The target is a HEAT repeat-containing protein from Methylobacteriaceae.

Target sequence: MIRPADAFGPWAANITPSERTARLRAMQAIARLSCGPRSDTLCALLRLAETDPDTLEAAAAALARLEPLDYRRVLASYAQVHRPGLSVRSGPRRRTH

Starting binder sequence: PSERERRRALKEMILRYVRKNKSPDITNGDFDEFKARLKVFLEFKGTAPDHFADILREIEKLR

Backbone model:
């Protein structure tokens, strides 16, 4: 289970649908690159979750079922992409204007 | 840092990441899907078209 999911993951509660889509697409890219064919189920579910929020739970389960090294690579890569210097921000600028 | 320097740093970070993390088992289809997902992500972030095209061209060299 992703501990950063509450702050950085596609499963985070207080993000816009647009931000969730961006996070889902980022995780799909990371998984395809890092895991190749072993990520087929995860990526299919992440893609469905872009339009069907009920799929989010199944996607999280698929992530948790990755081989241990694949799981670590995906999480580490995902955290790196979402560090403050690079992260997608649905920020004050939208709210201000 | 200038906007040009920020864009260069992003490109260099992505290329380094791909070199370090590309699966030895990756198929051409998986690499194509990676590029497609990355492109959509960069477009969503508002990355300028010439910038993400350059990034994707450089990534193709790492296939």
């Amino acid at each position: 289970m992703i501990r950063p999911a509450d702050a950085f993951g596609p499963w985070a509660a207080n993000i816009t649908p647009s931000e969730r889509t961006a996070r889902l697409r980022a995780m799909q890219a990371i998984a395809r690159l890092s895991c190749g064919p072993r990520s087929d189920t995860l990526c299919a579910l992440l893609r469905l979750a872009e339009t069907d929020p009920d799929t989010l739970e199944a996607a999280a389960a698929a992530l948790a079922r990755l081989e241990p090294l694949d799981y670590r690579r995906v999480l580490a890569s995902y955290a790196q992409v979402h560090r403050p210097g690079l992260s997608v921000r649905s920020g004050p600028r939208r709210r201000t204007h | 840092p200038s906007e040009r320097e920020r864009r260069r740093a992003l490109k260099e970070m992505i290329l380094r990441y791909v070199r370090k993390n590309k699966s030895p088992d990756i198929t051409n289809g998986d690499f194509d899907e990676f590029k497609a997902r990355l492109k959509v992500f960069l477009e969503f972030k508002g990355t300028a078209p010439d910038h993400f095209a350059d990034i994707l061209r450089e990534i193709e060299k790492l296939r």

All structures and outcomes here are computed rather than measured, so every effect on binding is a prediction.

R37H: predicted binding improves greatly over the starting design. In binder helix 2, R37 forms a salt bridge with target E50 but sits close to the positive charges of target R25 and R47. H37 gives up the bridge, still rests against target Q28 and A29, and adds a hydrogen bond to Q28. Relief of charge repulsion is a likely reason for the gain. Elsewhere, binder L10 reaches target V88, binder F44 meets target T21, and binder K45 pairs with target E19. This mutant becomes the running best.

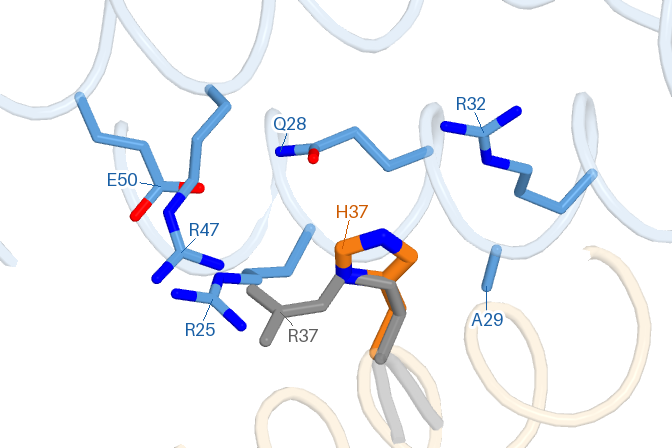
R37H near target R25, Q28, A29, R47 and E50, with the old side chain in gray, the new one in orange and target residues in blue. Each close-up shows one of several predicted models, with close polar atoms joined by dashes; a bond that most other predictions lack is treated as absent in the text.

N21Y+D25Y+I26V — predicted call: far worse than the running best. Before the change, binder N21 in helix 1 hydrogen-bonds to target R73, while in the following loop D25 forms a salt bridge with target R38 and I26 lies against target L33. The mutant has no reliable placement on the target. Replacing two polar contacts with bulky rings may be the cause, but the three mutations cannot be separated. None is kept.

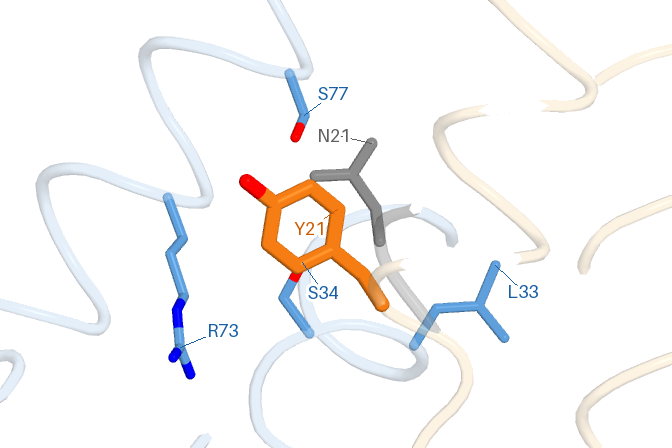
N21Y with target L33, S34, R73 and S77.

The predicted effect of M13T on target engagement is negligible relative to the running best. M13 in binder helix 1 touches target L86, whereas the shorter threonine finds no lasting partner. That contact appears to contribute little, and M13 stays.

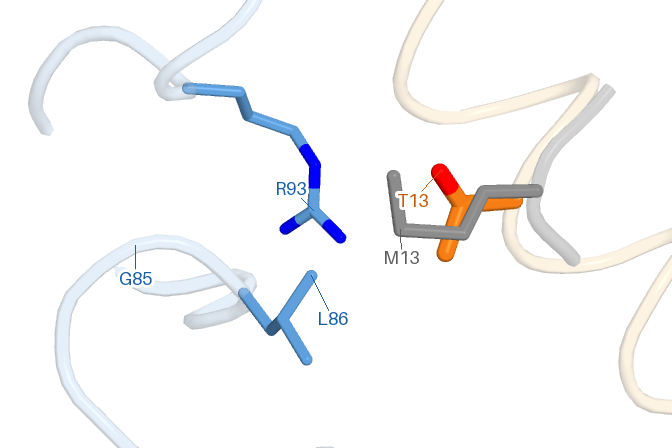
M13T with target G85, L86 and R93.

S23A+F31Y+F41N: modelled binding deteriorates sharply versus the running best. Binder loop residue S23 makes a backbone-to-backbone hydrogen bond with target L33 and touches target S34. In binder helix 2, F31 only grazes target L33, while F41 covers target A22, A26 and V81. The mutant's bound position is uncertain. A small polar asparagine plausibly suits that nonpolar patch poorly, though the other two mutations may share the blame. All three are dropped.

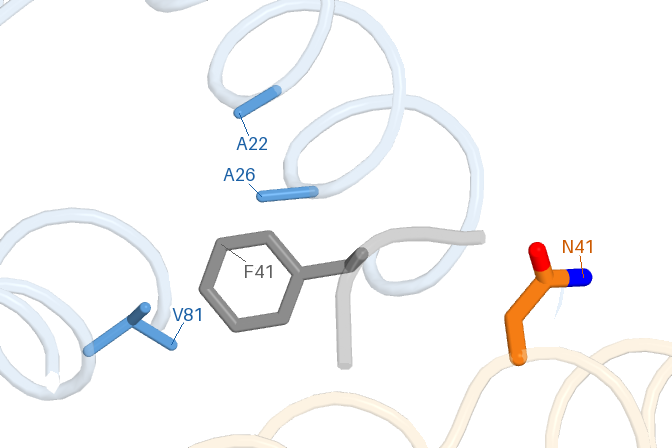
F41N, laid onto the earlier design's pose, with target A22, A26 and V81.

D30Q+H37D+F44Y — predicted call: worse than the running best. All three lie in binder helix 2. Q30 gives up a salt bridge with target R32 and hydrogen-bonds to target D40, and binder E33 now pairs with R32. D37 loses the histidine's contacts with target Q28 but forms salt bridges with target R25, R32 and R47. Y44 keeps target A22 and loses target T21. The new charge pairs look favorable, so the contacts do not readily explain the decline. The running best is unchanged.

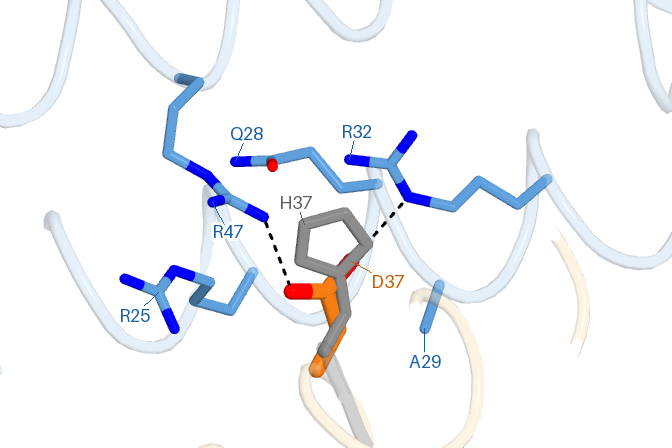
H37D with target R25, Q28, A29, R32 and R47.

With D30Q alone, predicted target engagement improves relative to the running best. Binder D30 pairs with target R32 but also sits near the negative charge of target D40. Glutamine replaces that likely repulsion with a hydrogen bond to D40 while still lying against target R32, G36 and P37. Binder E33 takes over the salt bridge to R32, which probably offsets the lost one. Binder I26 also gains target G36, and binder F44 shifts from target T21 to E19. D30Q is carried forward with R37H.

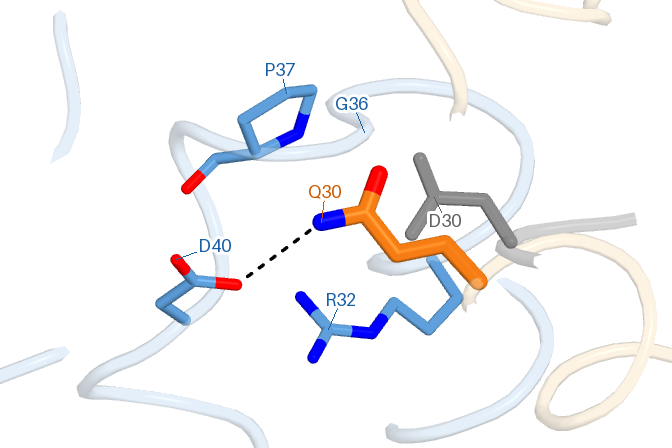
D30Q with target R32, G36, P37 and D40.

F34D: predicted binding falls far below the running best. The F34 ring in binder helix 2 rests on target A29 and L33, and with aspartate there no dependable complex emerges. A short charged side chain is costly to bury and probably cannot replace the ring on this hydrophobic surface. F34 stays.

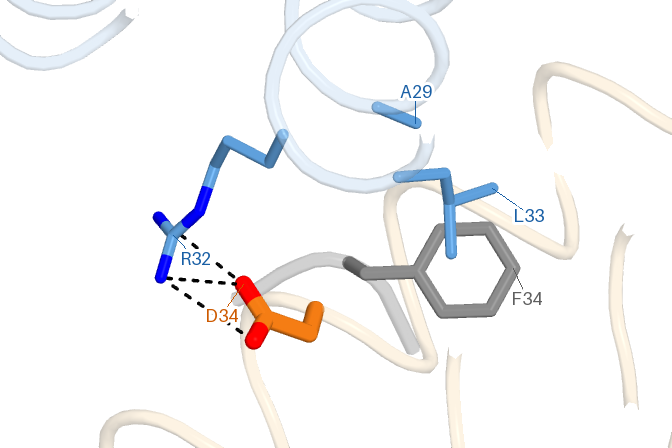
F34D with target A29, R32 and L33.

H37D — predicted call: far worse than the running best. Binder D37 forms salt bridges with target R32 and R47 but loses the packing and hydrogen bond with target Q28, and binder Q30 no longer touches target R32. Opposite charge is apparently not enough beside these arginines. One possibility is that stripping water from the carboxylate costs more than the bridges return. The mutation is dropped.

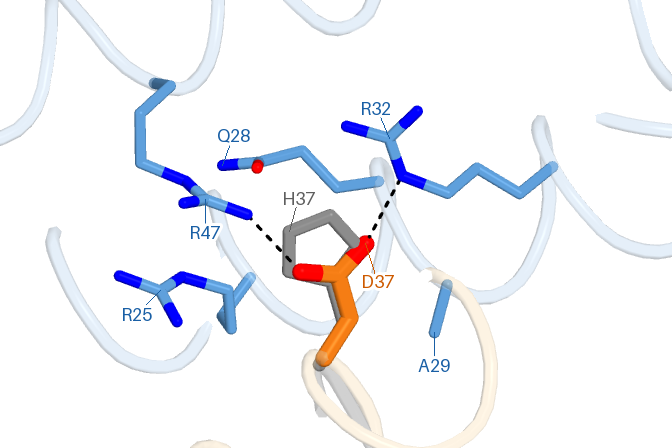
H37D with target R25, Q28, A29, R32 and R47.

The effect of E3Q+Q30F+F34I on modelled target engagement is a large reduction relative to the running best. E3 in binder helix 1 has no stable target contact to lose. Phenylalanine at binder position 30 cannot make the hydrogen bond to target D40, and isoleucine at 34 offers target A29 and L33 a smaller, branched surface. Either could matter, but the mutant cannot be placed with confidence, so the cause is unresolved. None is kept.

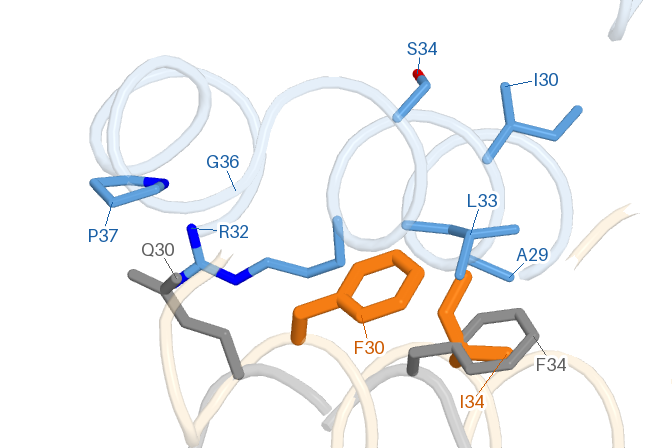
Q30F and F34I, laid onto the earlier design's pose, with target A29, R32, L33, G36 and P37.

I14E: computed binding deteriorates severely versus the running best. I14 in binder helix 1 has no consistent contact with the target, yet the mutant lacks a well-defined bound position. Interface contacts do not explain this. The isoleucine may support the binder's own hydrophobic core, where a charge would be disruptive. I14 stays.

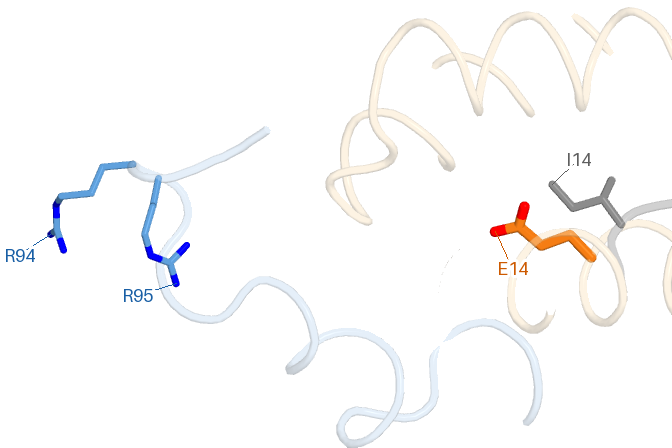
I14E with target R94 and R95.

H37N — predicted call: better than the running best. Like histidine, binder N37 fits against target R25, Q28 and A29, but its hydrogen bond goes to target R47 instead of Q28. A compact neutral amide seems to suit this site, engaging an arginine without bringing a charge of its own. The running best now carries Q30 and N37.

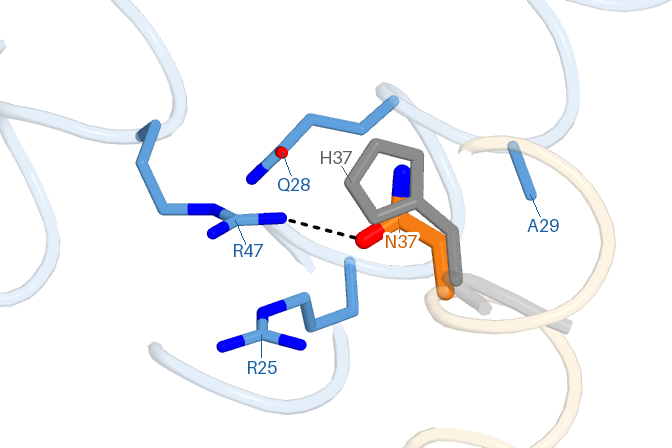
H37N with target R25, Q28, A29 and R47.

With M13L+F34I+N37K, expected target engagement is greatly reduced relative to the running best. Binder M13 has no lasting target contact in this background. F34I removes the ring from target A29 and L33, and N37K returns a positive charge to the neighborhood of target R25 and R47. Both are plausible liabilities, but neither is isolated and there is no trustworthy complex to inspect. The set is discarded.

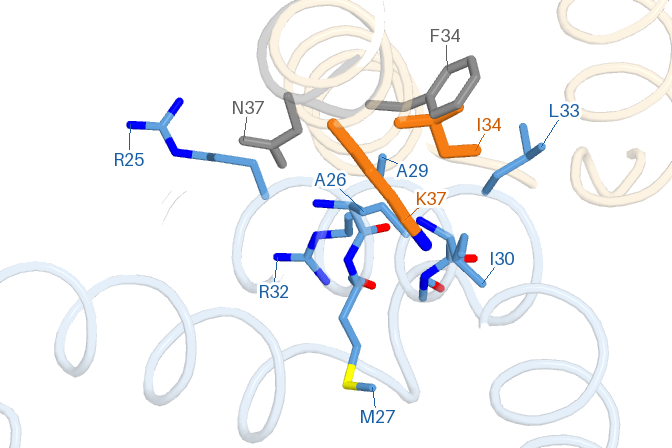
N37K and F34I, laid onto the earlier design's pose, with target R25, A29, R32 and L33.

N21Y+N37Q+V40Q: predicted binding drops steeply versus the running best. Binder N21 has hydrogen bonds to target R73, binder N37 bonds to target R47, and V40 in binder helix 2 leans on target R25. The mutant, with larger side chains at all three sites, finds no convincing placement. Both mutants containing N21Y fare badly, which casts suspicion on it without singling it out. None of the three is kept.

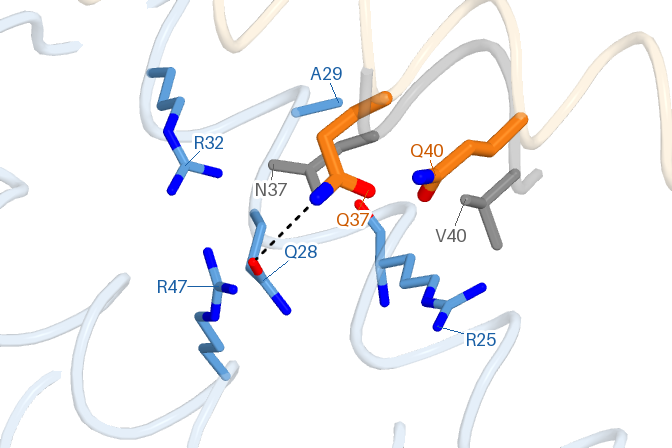
N37Q and V40Q with target R25, Q28, A29, R32 and R47.

L10F — predicted call: no real difference from the running best. In this background, neither leucine nor phenylalanine at this binder helix 1 position holds a steady contact with the target, so the larger ring seems to add nothing. L10 stays.

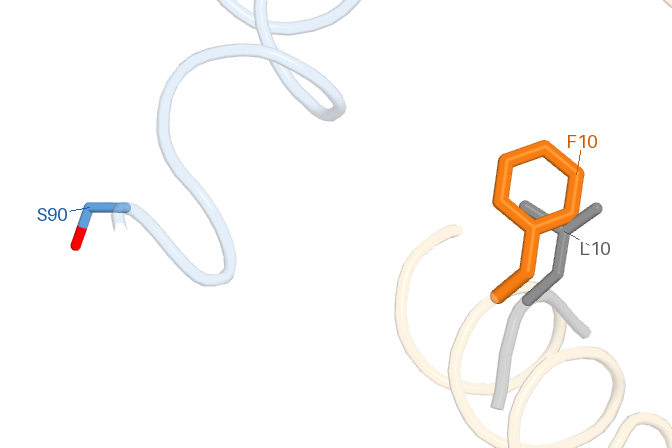
L10F with target S90.

A9I leaves predicted target engagement comparable to the running best. A9 in binder helix 1 makes no persistent target contact, and the bulkier isoleucine gains none. The mutation is not carried forward.

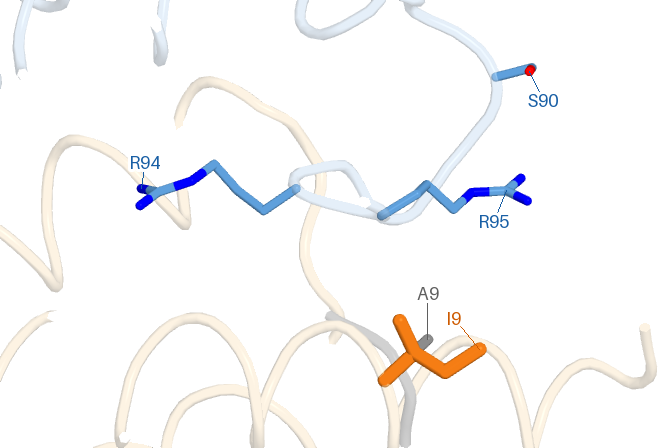
A9I with target S90, R94 and R95.

V18M: modelled binding deteriorates versus the running best. V18 in binder helix 1 sits against target L33. Methionine keeps that contact, but the hydrogen bond from binder N37 to target R47 disappears. The longer side chain may alter how the binder seats on the target. V18 stays.

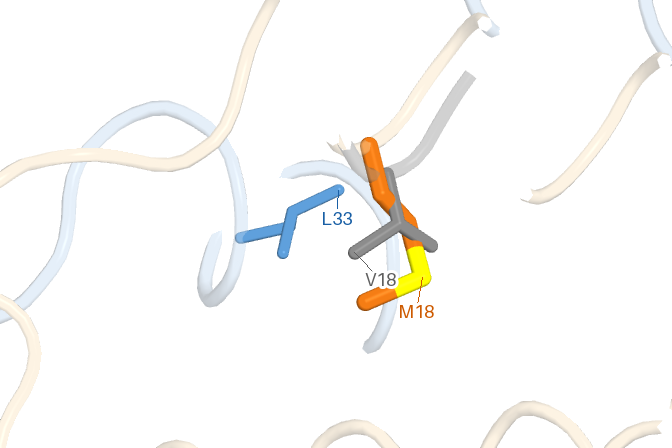
V18M with target L33.

E60D — predicted call: about the same as the running best. The position is in binder helix 3, and neither acidic side chain engages the target. Binder I26 picks up a contact with target L33, without evident benefit. E60 stays.

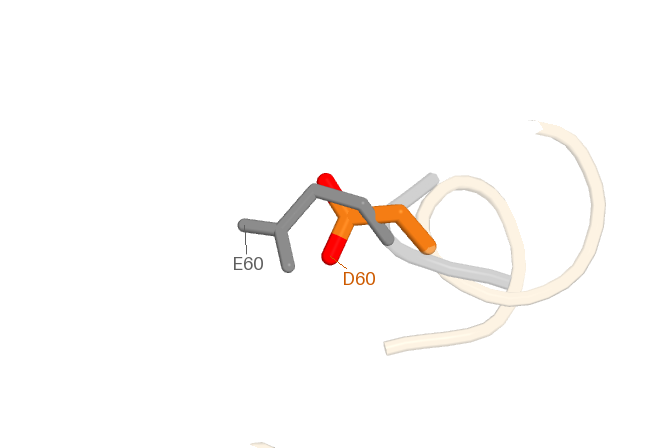
E60D, with no target residue close enough to be drawn.

The effect of V18A on computed target engagement is a reduction relative to the running best. Binder A18 only brushes target L33, and the bond from binder N37 to target R47 is again lost. Since both a longer and a shorter side chain do worse, the site appears to prefer valine's size and shape. V18 is retained.

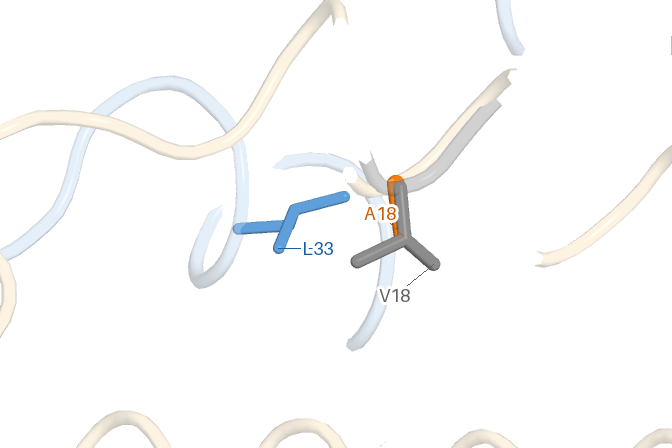
V18A with target L33.

Y17W+N37S+F41Y: predicted binding improves over the running best. In binder helix 1, W17 keeps the tyrosine's packing on target L33 and S77 and a hydrogen bond to S77, and its larger ring also reaches target I30, Q80 and V81. Binder S37 stays against target Q28 and A29 but lets go of R25 and R47. Binder Y41 keeps target A22 and A26 and trades V81 for packing and a hydrogen bond with target H82.

Elsewhere, binder M13, I26 and F34 gain target Q80, L33 and R32, respectively, while binder Q30 loses its bond to target D40. Broader aromatic coverage may outweigh the lost hydrogen bonds, but no single mutation can take the credit. All three are kept.

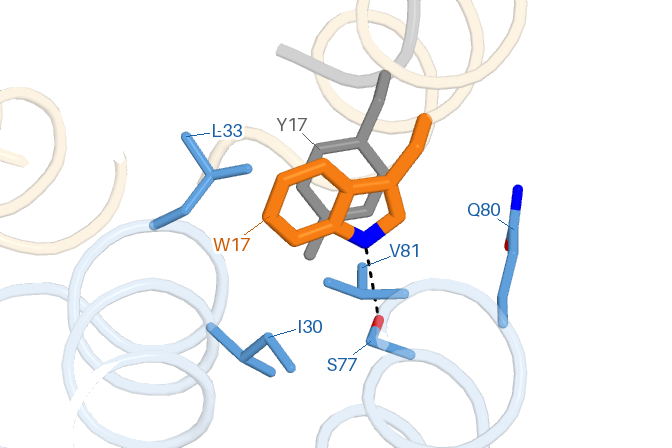
Y17W with target I30, L33, S77, Q80 and V81.

The best design overall is the start with Y17W+D30Q+R37S+F41Y. It is predicted to bind far better than the start, and its interface is modelled with confidence.

Final binder sequence: PSERERRRALKEMILRWVRKNKSPDITNGQFDEFKASLKVYLEFKGTAPDHFADILREIEKLR

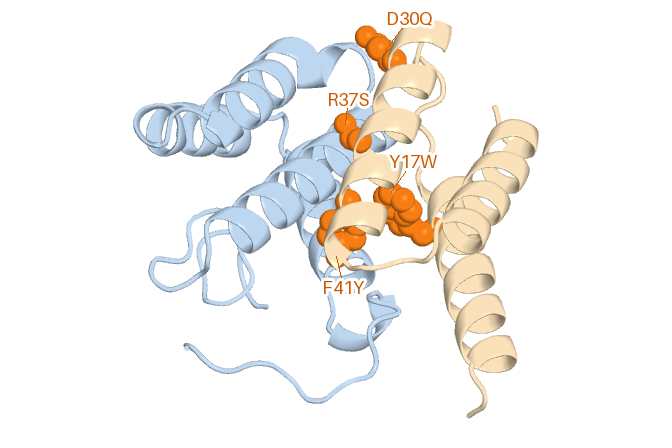
The whole final complex, with the target in pale blue, the binder in pale orange and the side chains that differ from the start as orange spheres.

The predictions favor a binder that surrounds target L33 with hydrophobic side chains: a large aromatic at 17, valine at 18, isoleucine at 26 and phenylalanine at 34, with a backbone hydrogen bond from S23. Aromatic residues at binder 41 and 44 extend the interface over target A22 and its neighbors. The favored design also has salt bridges from binder D25, E33 and K45 to target R38, R32 and E19, respectively, though none is tested alone.

Where the target presents mixed charges, the predictions favor neutral polar side chains: glutamine at binder 30, between target R32 and D40, and a compact residue at binder 37, near target R25 and R47. Asparagine at 37 has support as a single mutation, while serine, like W17 and Y41, has support only in combination. The predictions argue against either charge at binder 37, acidic residues at 14, 30 or 34, and a longer or shorter side chain at 18. N21Y, F34I and F41N are also suspect, although they appear only alongside other mutations.